User: The target is the Xcc1710-like domain-containing protein from Woeseia, possibly a single domain of it.

Target sequence: MKFTRDNHTHLSIRRIERGALTIGEETFTESIALTSDTLLRDWPELAVDQLDLNALQRLLDEKPEVIVLGTGWQHQFAPRELMFDLARRGIGLETMDTPAACRTFNILVGEGRRPAALLLID

Starting nanobody, numbered sequentially along the chain: QVQLVETGGGLVQAGGSLRLSCAASGNISSIKETGWFRQAPGKQRELVAAISSDGSPDYADSVKGRFTISRDNTKGSVYLQMNSLKPEDTAVYYCAAVVALPGGTEKIYWGRGTQVTVSS

The predicted pose of the binder on its target:
């Protein structure tokens, strides 16, 4: 991660291409997660329909108000139980395809909110 | 954890010079890049200069040729030499560091800031 000259002090997704995302000055072709100030690399392969709290623990440690889940270039559904588990912790879950998740993350951070995004790249 | 403390701010006349210092403590061997940002009242915080762990500097266009960022590899301290200061350089200056953490995590840490005021 390198500091950018875009007059932003937070991480944002700058380019969205099929199979690749550019965050700051770095391009990612494998799944990646982030908050406004934290980049989370090295994700195992994740089956969206089998996600649970353990799979998201690294995001939960950042204490987000909402998790934005990008399910890849095709929308997939997260388990309903995961949504209930997060809601019990006061954390929202917004599930969408990865391009939409990138745009949603950027909007939320730009509004001063505290999202964490998990962005699958398939 | 990394803590950053800025020093060296103050009041200076236009055309003058100041040297800012950023002292890091904690797990400083994991710092990958250190930068200086500034925020004037009513404006967004902006990058001024950054230096990577390999010593490569980068500068905002507005300060290029006037400001120099450097690092003391022995102490891990980072400095911003500010020459030919202008009233528009007036801001709170913040040190920030990109830190590599276990498990493929990278995190940005911020100092509390130091005031620089350039009088005409």
């Amino acid at each position: 991660m390198k500091f950018t000259r875009d007059n932003h002090t937070h991480l944002s997704i700058r380019r969205i291409e099929r199979g690749a995302l550019t965050i700051g000055e770095e391009t990612f072709t494998e799944s990646i997660a982030l908050t406004s100030d934290t980049l989370l690399r090295d994700w195992p392969e994740l089956a969206v329909d089998q996600l649970d709290l353990n799979a998201l623990q690294r995001l939960l440690d950042e204490k987000p108000e909402v998790i934005v889940l990008g399910t890849g270039w095709q929308h997939q559904f997260a388990p309903r139980e995961l949504m209930f588990d997060l809601a019990r912790r006061g954390i929202g879950l917004e599930t969408m395809d990865t391009p939409a998740a990138c745009r949603t993350f950027n909007i939320l951070v730009g509004e001063g909110r505290r999202p964490a995004a998990l962005l699958l790249i398939d | 954890q990394v803590q950053l403390v800025e020093t060296g701010g103050g009041l200076v006349q236009a055309g003058g010079s100041l040297r800012l210092s950023c002292a890091a403590s904690g797990n400083i061997s994991s710092i990958k890049e250190t930068g200086w940002f500034r925020q004037a009242p009513g404006k967004q915080r902006e990058l001024v200069a950054a230096i990577s762990s390999d010593g490569s500097p980068d500068y905002a266009d507005s300060v290029k040729g006037r400001f120099t960022i450097s690092r003391d590899n022995t102490k891990g301290s980072v400095y911003l030499q500010m020459n030919s200061l202008k009233p528009e350089d007036t801001a709170v200056y913040y040190c920030a560091a990109v830190v590599a953490l276990p498990g493929g995590t990278e995190k940005i840490y911020w100092g509390r800031g130091t005031q620089v005021t350039v009088s005409s």

Expert: Every structure and binding outcome here comes from computation, and none has been measured.

User: What does T105V do to the nanobody?

Expert: T105V leaves predicted binding about the same. In the binder's CDR3, threonine rests against target L40, and valine does likewise. The two have similar shapes, so the hydroxyl appears dispensable here. The starting sequence remains the working design.

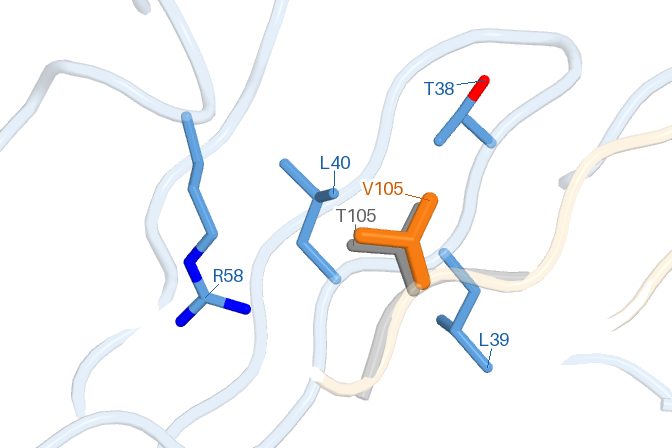
T105V beside target T38, L39, L40 and R58, with the old side chain in gray, the new one in orange and target residues in blue. Dashes in these pictures mark polar contacts in a single prediction; the text goes by what most predictions agree on, which may be fewer bonds.

User: What about K107R?

Expert: It comes out level in the prediction. This CDR3 lysine forms salt bridges with target D37 and E62 and a hydrogen bond with target T38. Arginine keeps the E62 and T38 interactions but loses D37. Either positive side chain seems to suit this acidic patch, and the working design keeps lysine.

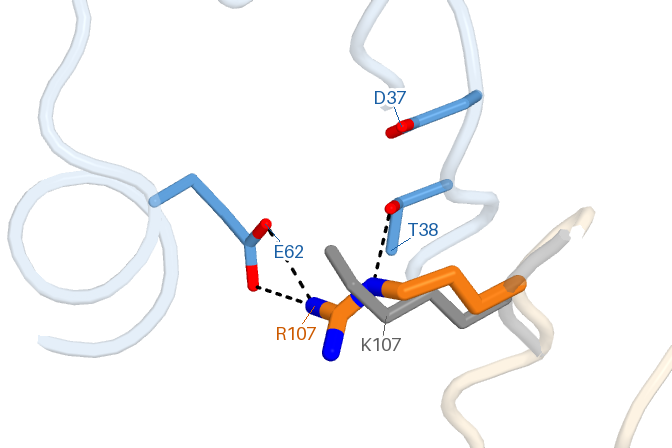
K107R with target D37, T38 and E62.

User: How does E106L fare?

Expert: E106L is predicted to weaken binding sharply. The CDR3 glutamate lies against target M1, hydrogen-bonds to its backbone, pairs backbone to backbone with target L39 and forms a salt bridge with target R41. With leucine, no reliable binding pose emerges. Leucine cannot supply the carboxylate's polar interactions, which probably help anchor the loop. The edit is dropped.

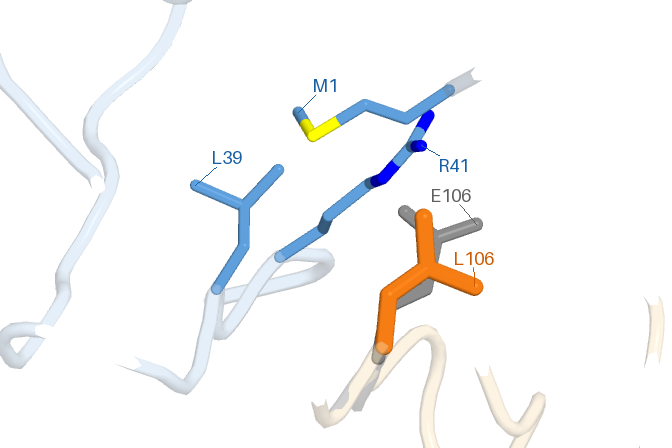
E106L with target M1, L39 and R41.

User: And G35Y, in CDR1?

Expert: This variant underperforms badly in silico and is set aside. The binder's glycine only grazes target F3, and with tyrosine the complex cannot be modelled with confidence. A plausible reading is that the absence of a side chain leaves room for the F3 ring.

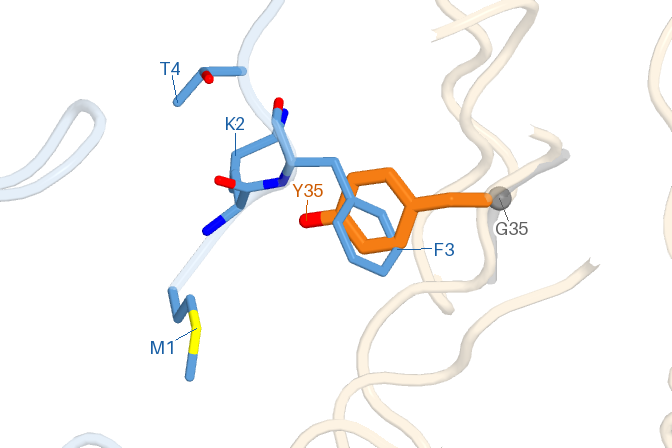
G35Y overlaid on the earlier design's pose, with target M1, K2, F3 and T4.

User: What happens with G35Y+A50Y?

Expert: The pair comes out far behind in the prediction. Like G35, the binder's CDR2 residue A50 makes only glancing contact with target F3, and with tyrosines at both positions there is no dependable pose. G35Y does that alone, so A50Y cannot be judged beyond saying that it offers no rescue. Neither edit is kept.

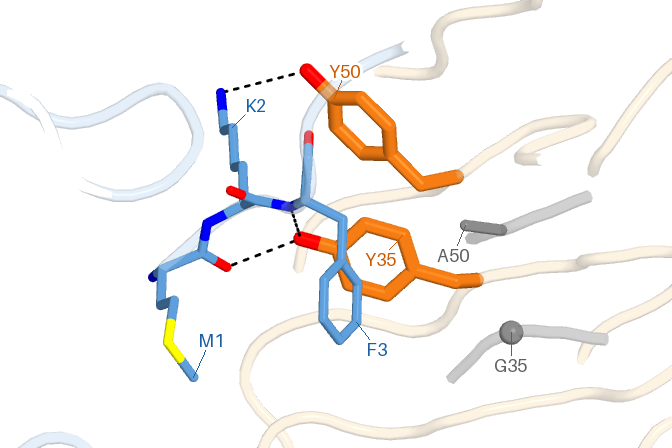
G35Y+A50Y with target M1, K2 and F3.

User: What does D58Y change?

Expert: It makes little difference to predicted binding. The CDR2 aspartate forms a salt bridge with target R5, whereas tyrosine finds no lasting partner, and binder L47 also loses touch with R5. That salt bridge therefore seems to contribute little, perhaps because water competes for the charges. The working design is unchanged.

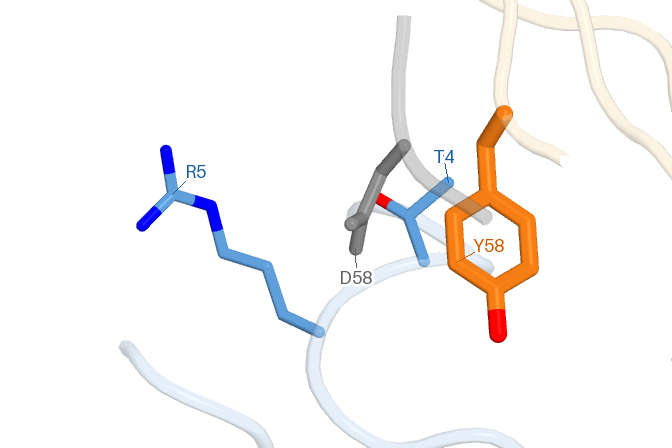
D58Y with target T4 and R5.

User: How about G104D, in CDR3?

Expert: G104D roughly ties with the working design in silico. Aspartate preserves the glycine's backbone hydrogen bond with target R41 and adds side-chain contact with target R41 and D42. It also brings its negative charge close to that of D42, so attraction and repulsion may cancel. Glycine stays for this round.

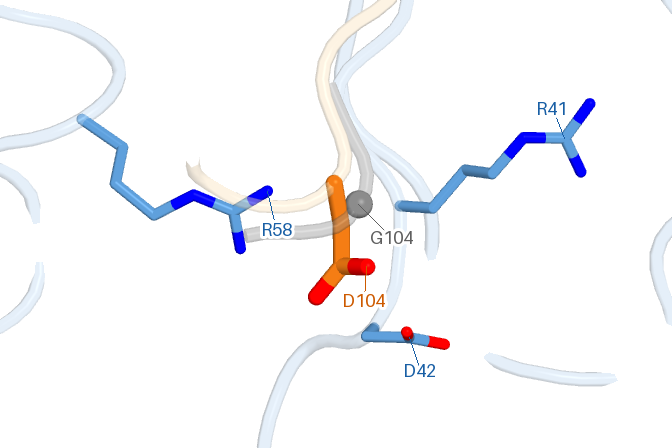
G104D with target R41, D42 and R58.

User: What is the result for A96Y?

Expert: Predicted binding weakens greatly. The alanine at the base of CDR3 sits against target F3, and the tyrosine variant has no trustworthy pose. A large ring here probably competes for the space F3 occupies, so alanine is retained.

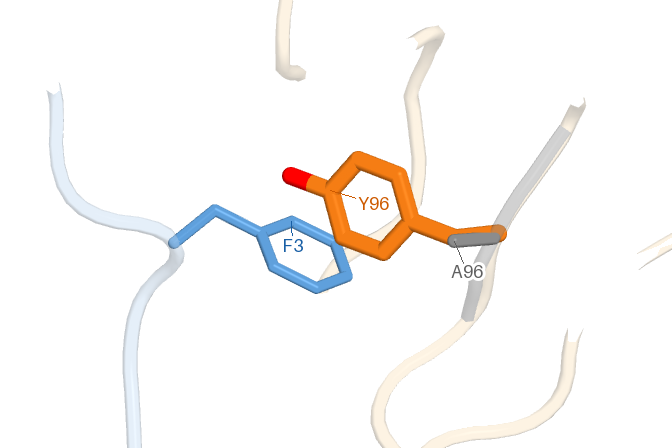
A96Y overlaid on the earlier design's pose, with target F3.

User: And G103L?

Expert: G103L is predicted to strengthen binding, and it joins the working design. This CDR3 position hydrogen-bonds to target R58 through its backbone both before and after, with no new contact from the leucine itself. Elsewhere, binder L47 now meets target T4 and binder A50 settles against target F3, while binder F37 loses target T9. Replacing a flexible glycine may steady the loop, but the local contacts do not explain the gain.

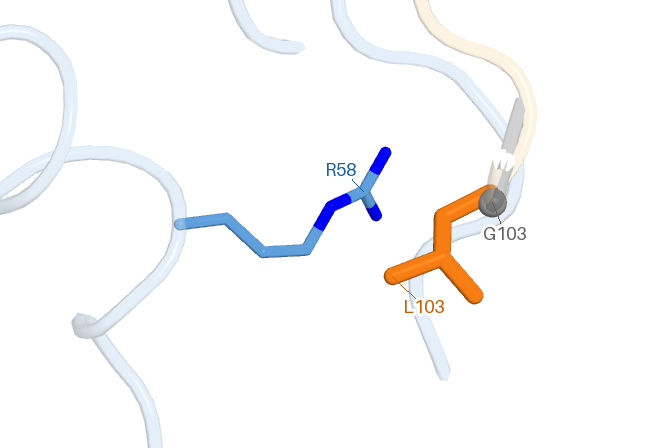
G103L with target R58.

User: On that background, what does I108Y do?

Expert: It underperforms the working design in silico. The CDR3 isoleucine nestles against target M1, F3 and D37, with a backbone hydrogen bond to D37. Tyrosine keeps the F3 and D37 interactions but trades M1 for target L11. The binder's L47 and A50 also lose their newly gained contacts. A branched aliphatic side chain seems to fit between M1 and F3 better than a long aromatic one, and isoleucine stays.

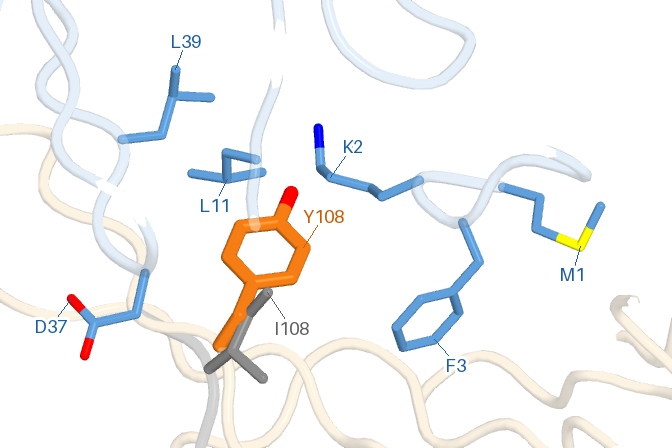
I108Y with target M1, K2, F3, L11, D37 and L39.

User: What about G35I?

Expert: G35I falls far behind in the prediction and is discarded. Where the binder's glycine just brushes target F3, isoleucine leaves no credible pose. An aliphatic and an aromatic replacement now give the same result, which suggests that bulk is the problem at this position.

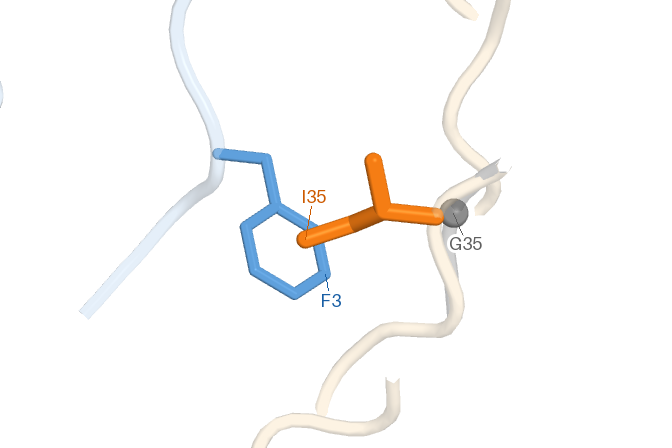
G35I overlaid on the earlier design's pose, with target F3.

User: How does E33F+D58E turn out?

Expert: Together they are predicted to weaken binding severely, and the binder cannot be placed with confidence. In CDR1, E33 lies against target K2 and F3 and hydrogen-bonds to the F3 backbone, which a phenylalanine side chain cannot do. D58E keeps the charge that pairs with target R5 but lengthens its reach. Since binder position 58 tolerated tyrosine, E33F is the likelier cause, though it is not tested alone. Both edits are dropped.

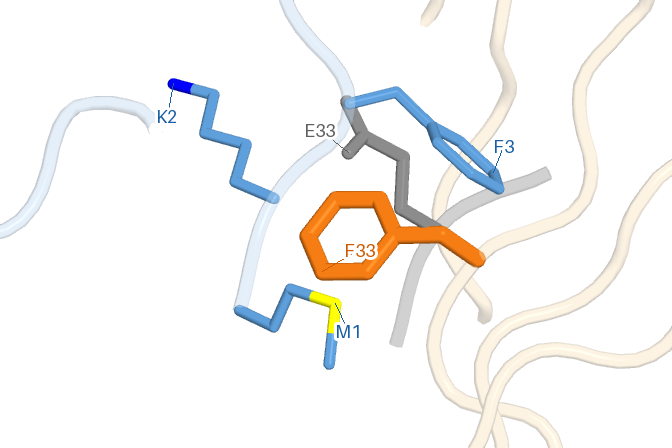
E33F with target M1, K2 and F3.

User: What about D58T+G104R?

Expert: This variant outperforms the working design in silico, and both edits carry forward. Threonine gives up the salt bridge to target R5 and makes no stable contact in its place. Arginine retains the backbone hydrogen bond to target R41, lies along target R41 and D42, and forms a salt bridge with D42. It sits near the like charge of R41, and binder T105 loses contact with target L40. The D42 pairing is a plausible source of the gain, given that aspartate at 104 brought none, but the two edits' shares cannot be separated.

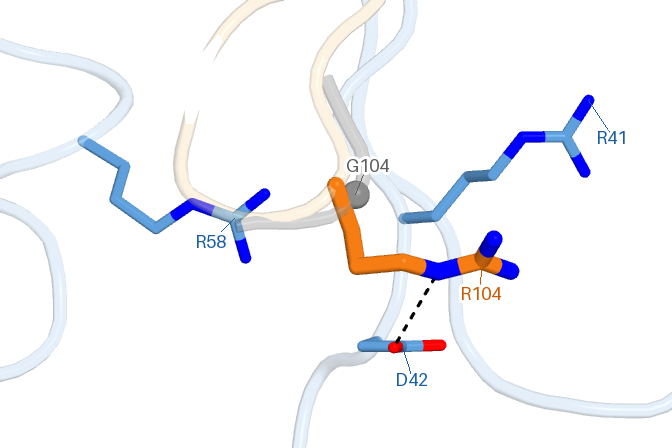
G104R with target R41, D42 and R58.

User: And V98I?

Expert: V98I comes out ahead in the prediction and enters the working design. The CDR3 valine touches target M1 and F3, and isoleucine keeps both while also reaching target K2. Its extra carbon probably fills a little spare room along the target's N-terminus while preserving the branched, hydrophobic shape.

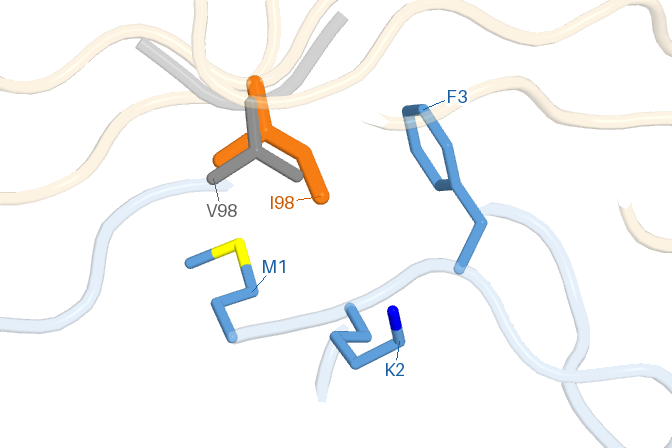
V98I with target M1, K2 and F3.

User: What happens with L103G+R104G?

Expert: Restoring both glycines is predicted to weaken binding substantially. The backbone hydrogen bonds to target R58 and R41 survive, and binder T105 regains target L40. However, the arginine's contacts with target R41 and D42 disappear, including the salt bridge. Adjacent glycines may also loosen the loop. The result supports L103 and R104 as a pair without apportioning the effect, and the working design keeps both.

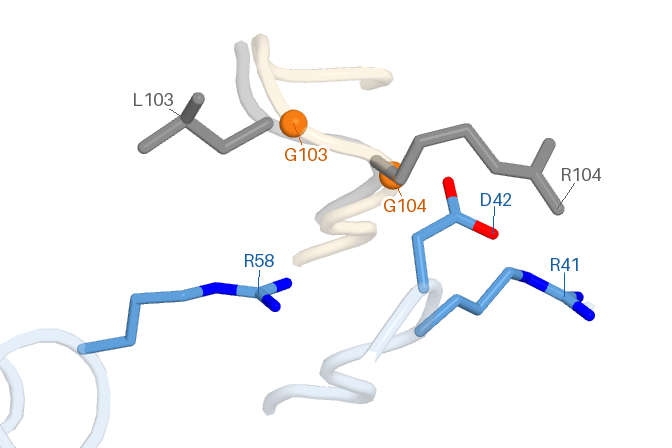
L103G+R104G with target R41, D42 and R58.

User: What does A96K do?

Expert: A96K underperforms in silico. Lysine still touches target F3, as alanine does, but binder I108 loses its own contact with that ring. The flexible chain seems easier to accommodate than tyrosine, yet it probably disturbs the packing and brings an unpaired charge into a hydrophobic spot. Alanine remains.

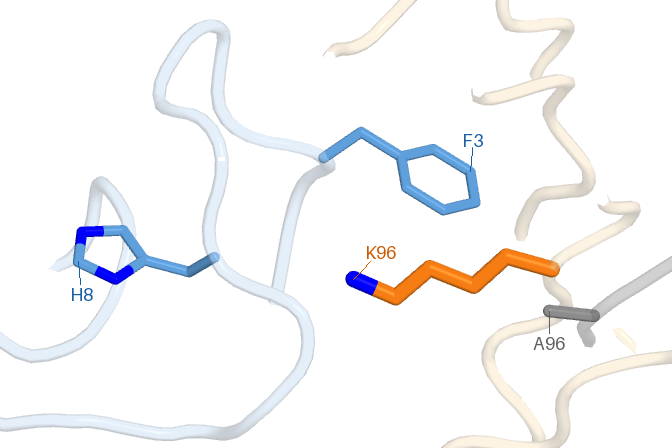
A96K with target F3 and H8.

User: And E106M?

Expert: It comes out well behind in the prediction, by a large margin, and is not kept. Methionine yields no convincing pose, whereas the glutamate engages target M1, L39 and R41. Methionine is unbranched and roughly as long as glutamate, yet it fares like leucine, pointing to the lost carboxylate as the likely cause.

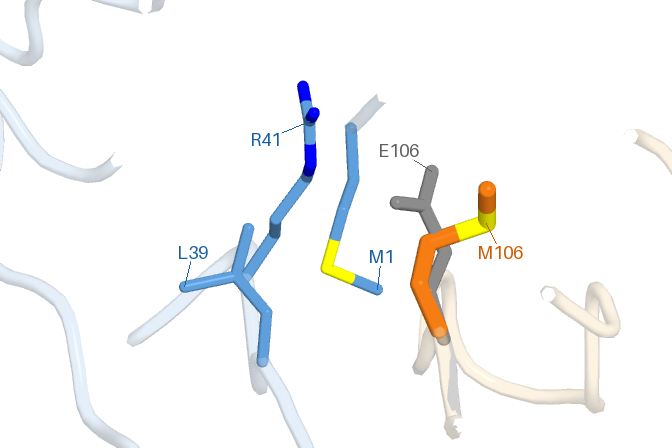
E106M with target M1, L39 and R41.

User: Which design is best overall?

Expert: It is the working design carrying D58T+V98I+G103L+G104R. It far outperforms the starting nanobody in silico, and its interface is modelled with confidence.

Final sequence: QVQLVETGGGLVQAGGSLRLSCAASGNISSIKETGWFRQAPGKQRELVAAISSDGSPTYADSVKGRFTISRDNTKGSVYLQMNSLKPEDTAVYYCAAIVALPLRTEKIYWGRGTQVTVSS

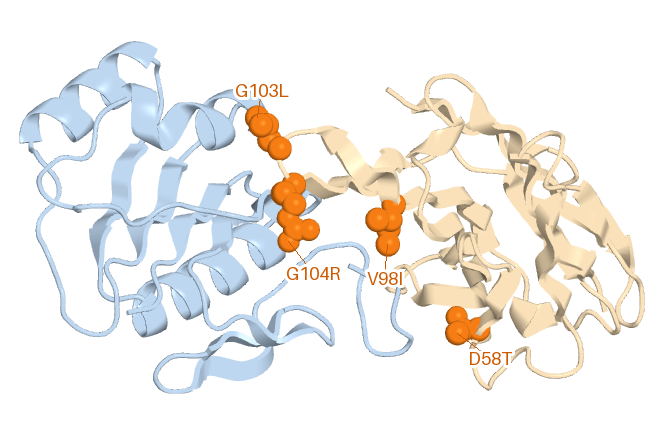
The whole final complex, with the target in pale blue, the binder in pale orange and the side chains that differ from the start as orange spheres.

User: What does this target want from a binder?

Expert: The predictions favor a snug, largely hydrophobic seat for target F3, formed by binder F37, L47, A50, A96, I98 and I108. Glycine at 35 and alanine at 96 appear to leave the ring room, while isoleucines at 98 and 108 cover both target M1 and F3. Binder E33 adds a hydrogen bond to the F3 backbone and is safest left in place.

Along CDR3, they favor backbone hydrogen bonds from binder 104, 106 and 108 to target R41, L39 and D37, supported by matching charges. That means glutamate at 106 for target R41 and the M1 backbone, and lysine or arginine at 107 near target E62. Leucine at 103 is preferred, together with arginine at 104 facing target D42. Binder position 58 can do without its salt bridge to target R5, and 105 accepts threonine or valine.

The changes to avoid, according to the predictions, are bulk at binder 35 or 96, tyrosine at 108, a hydrophobic replacement for E106, and a return to glycine at both 103 and 104.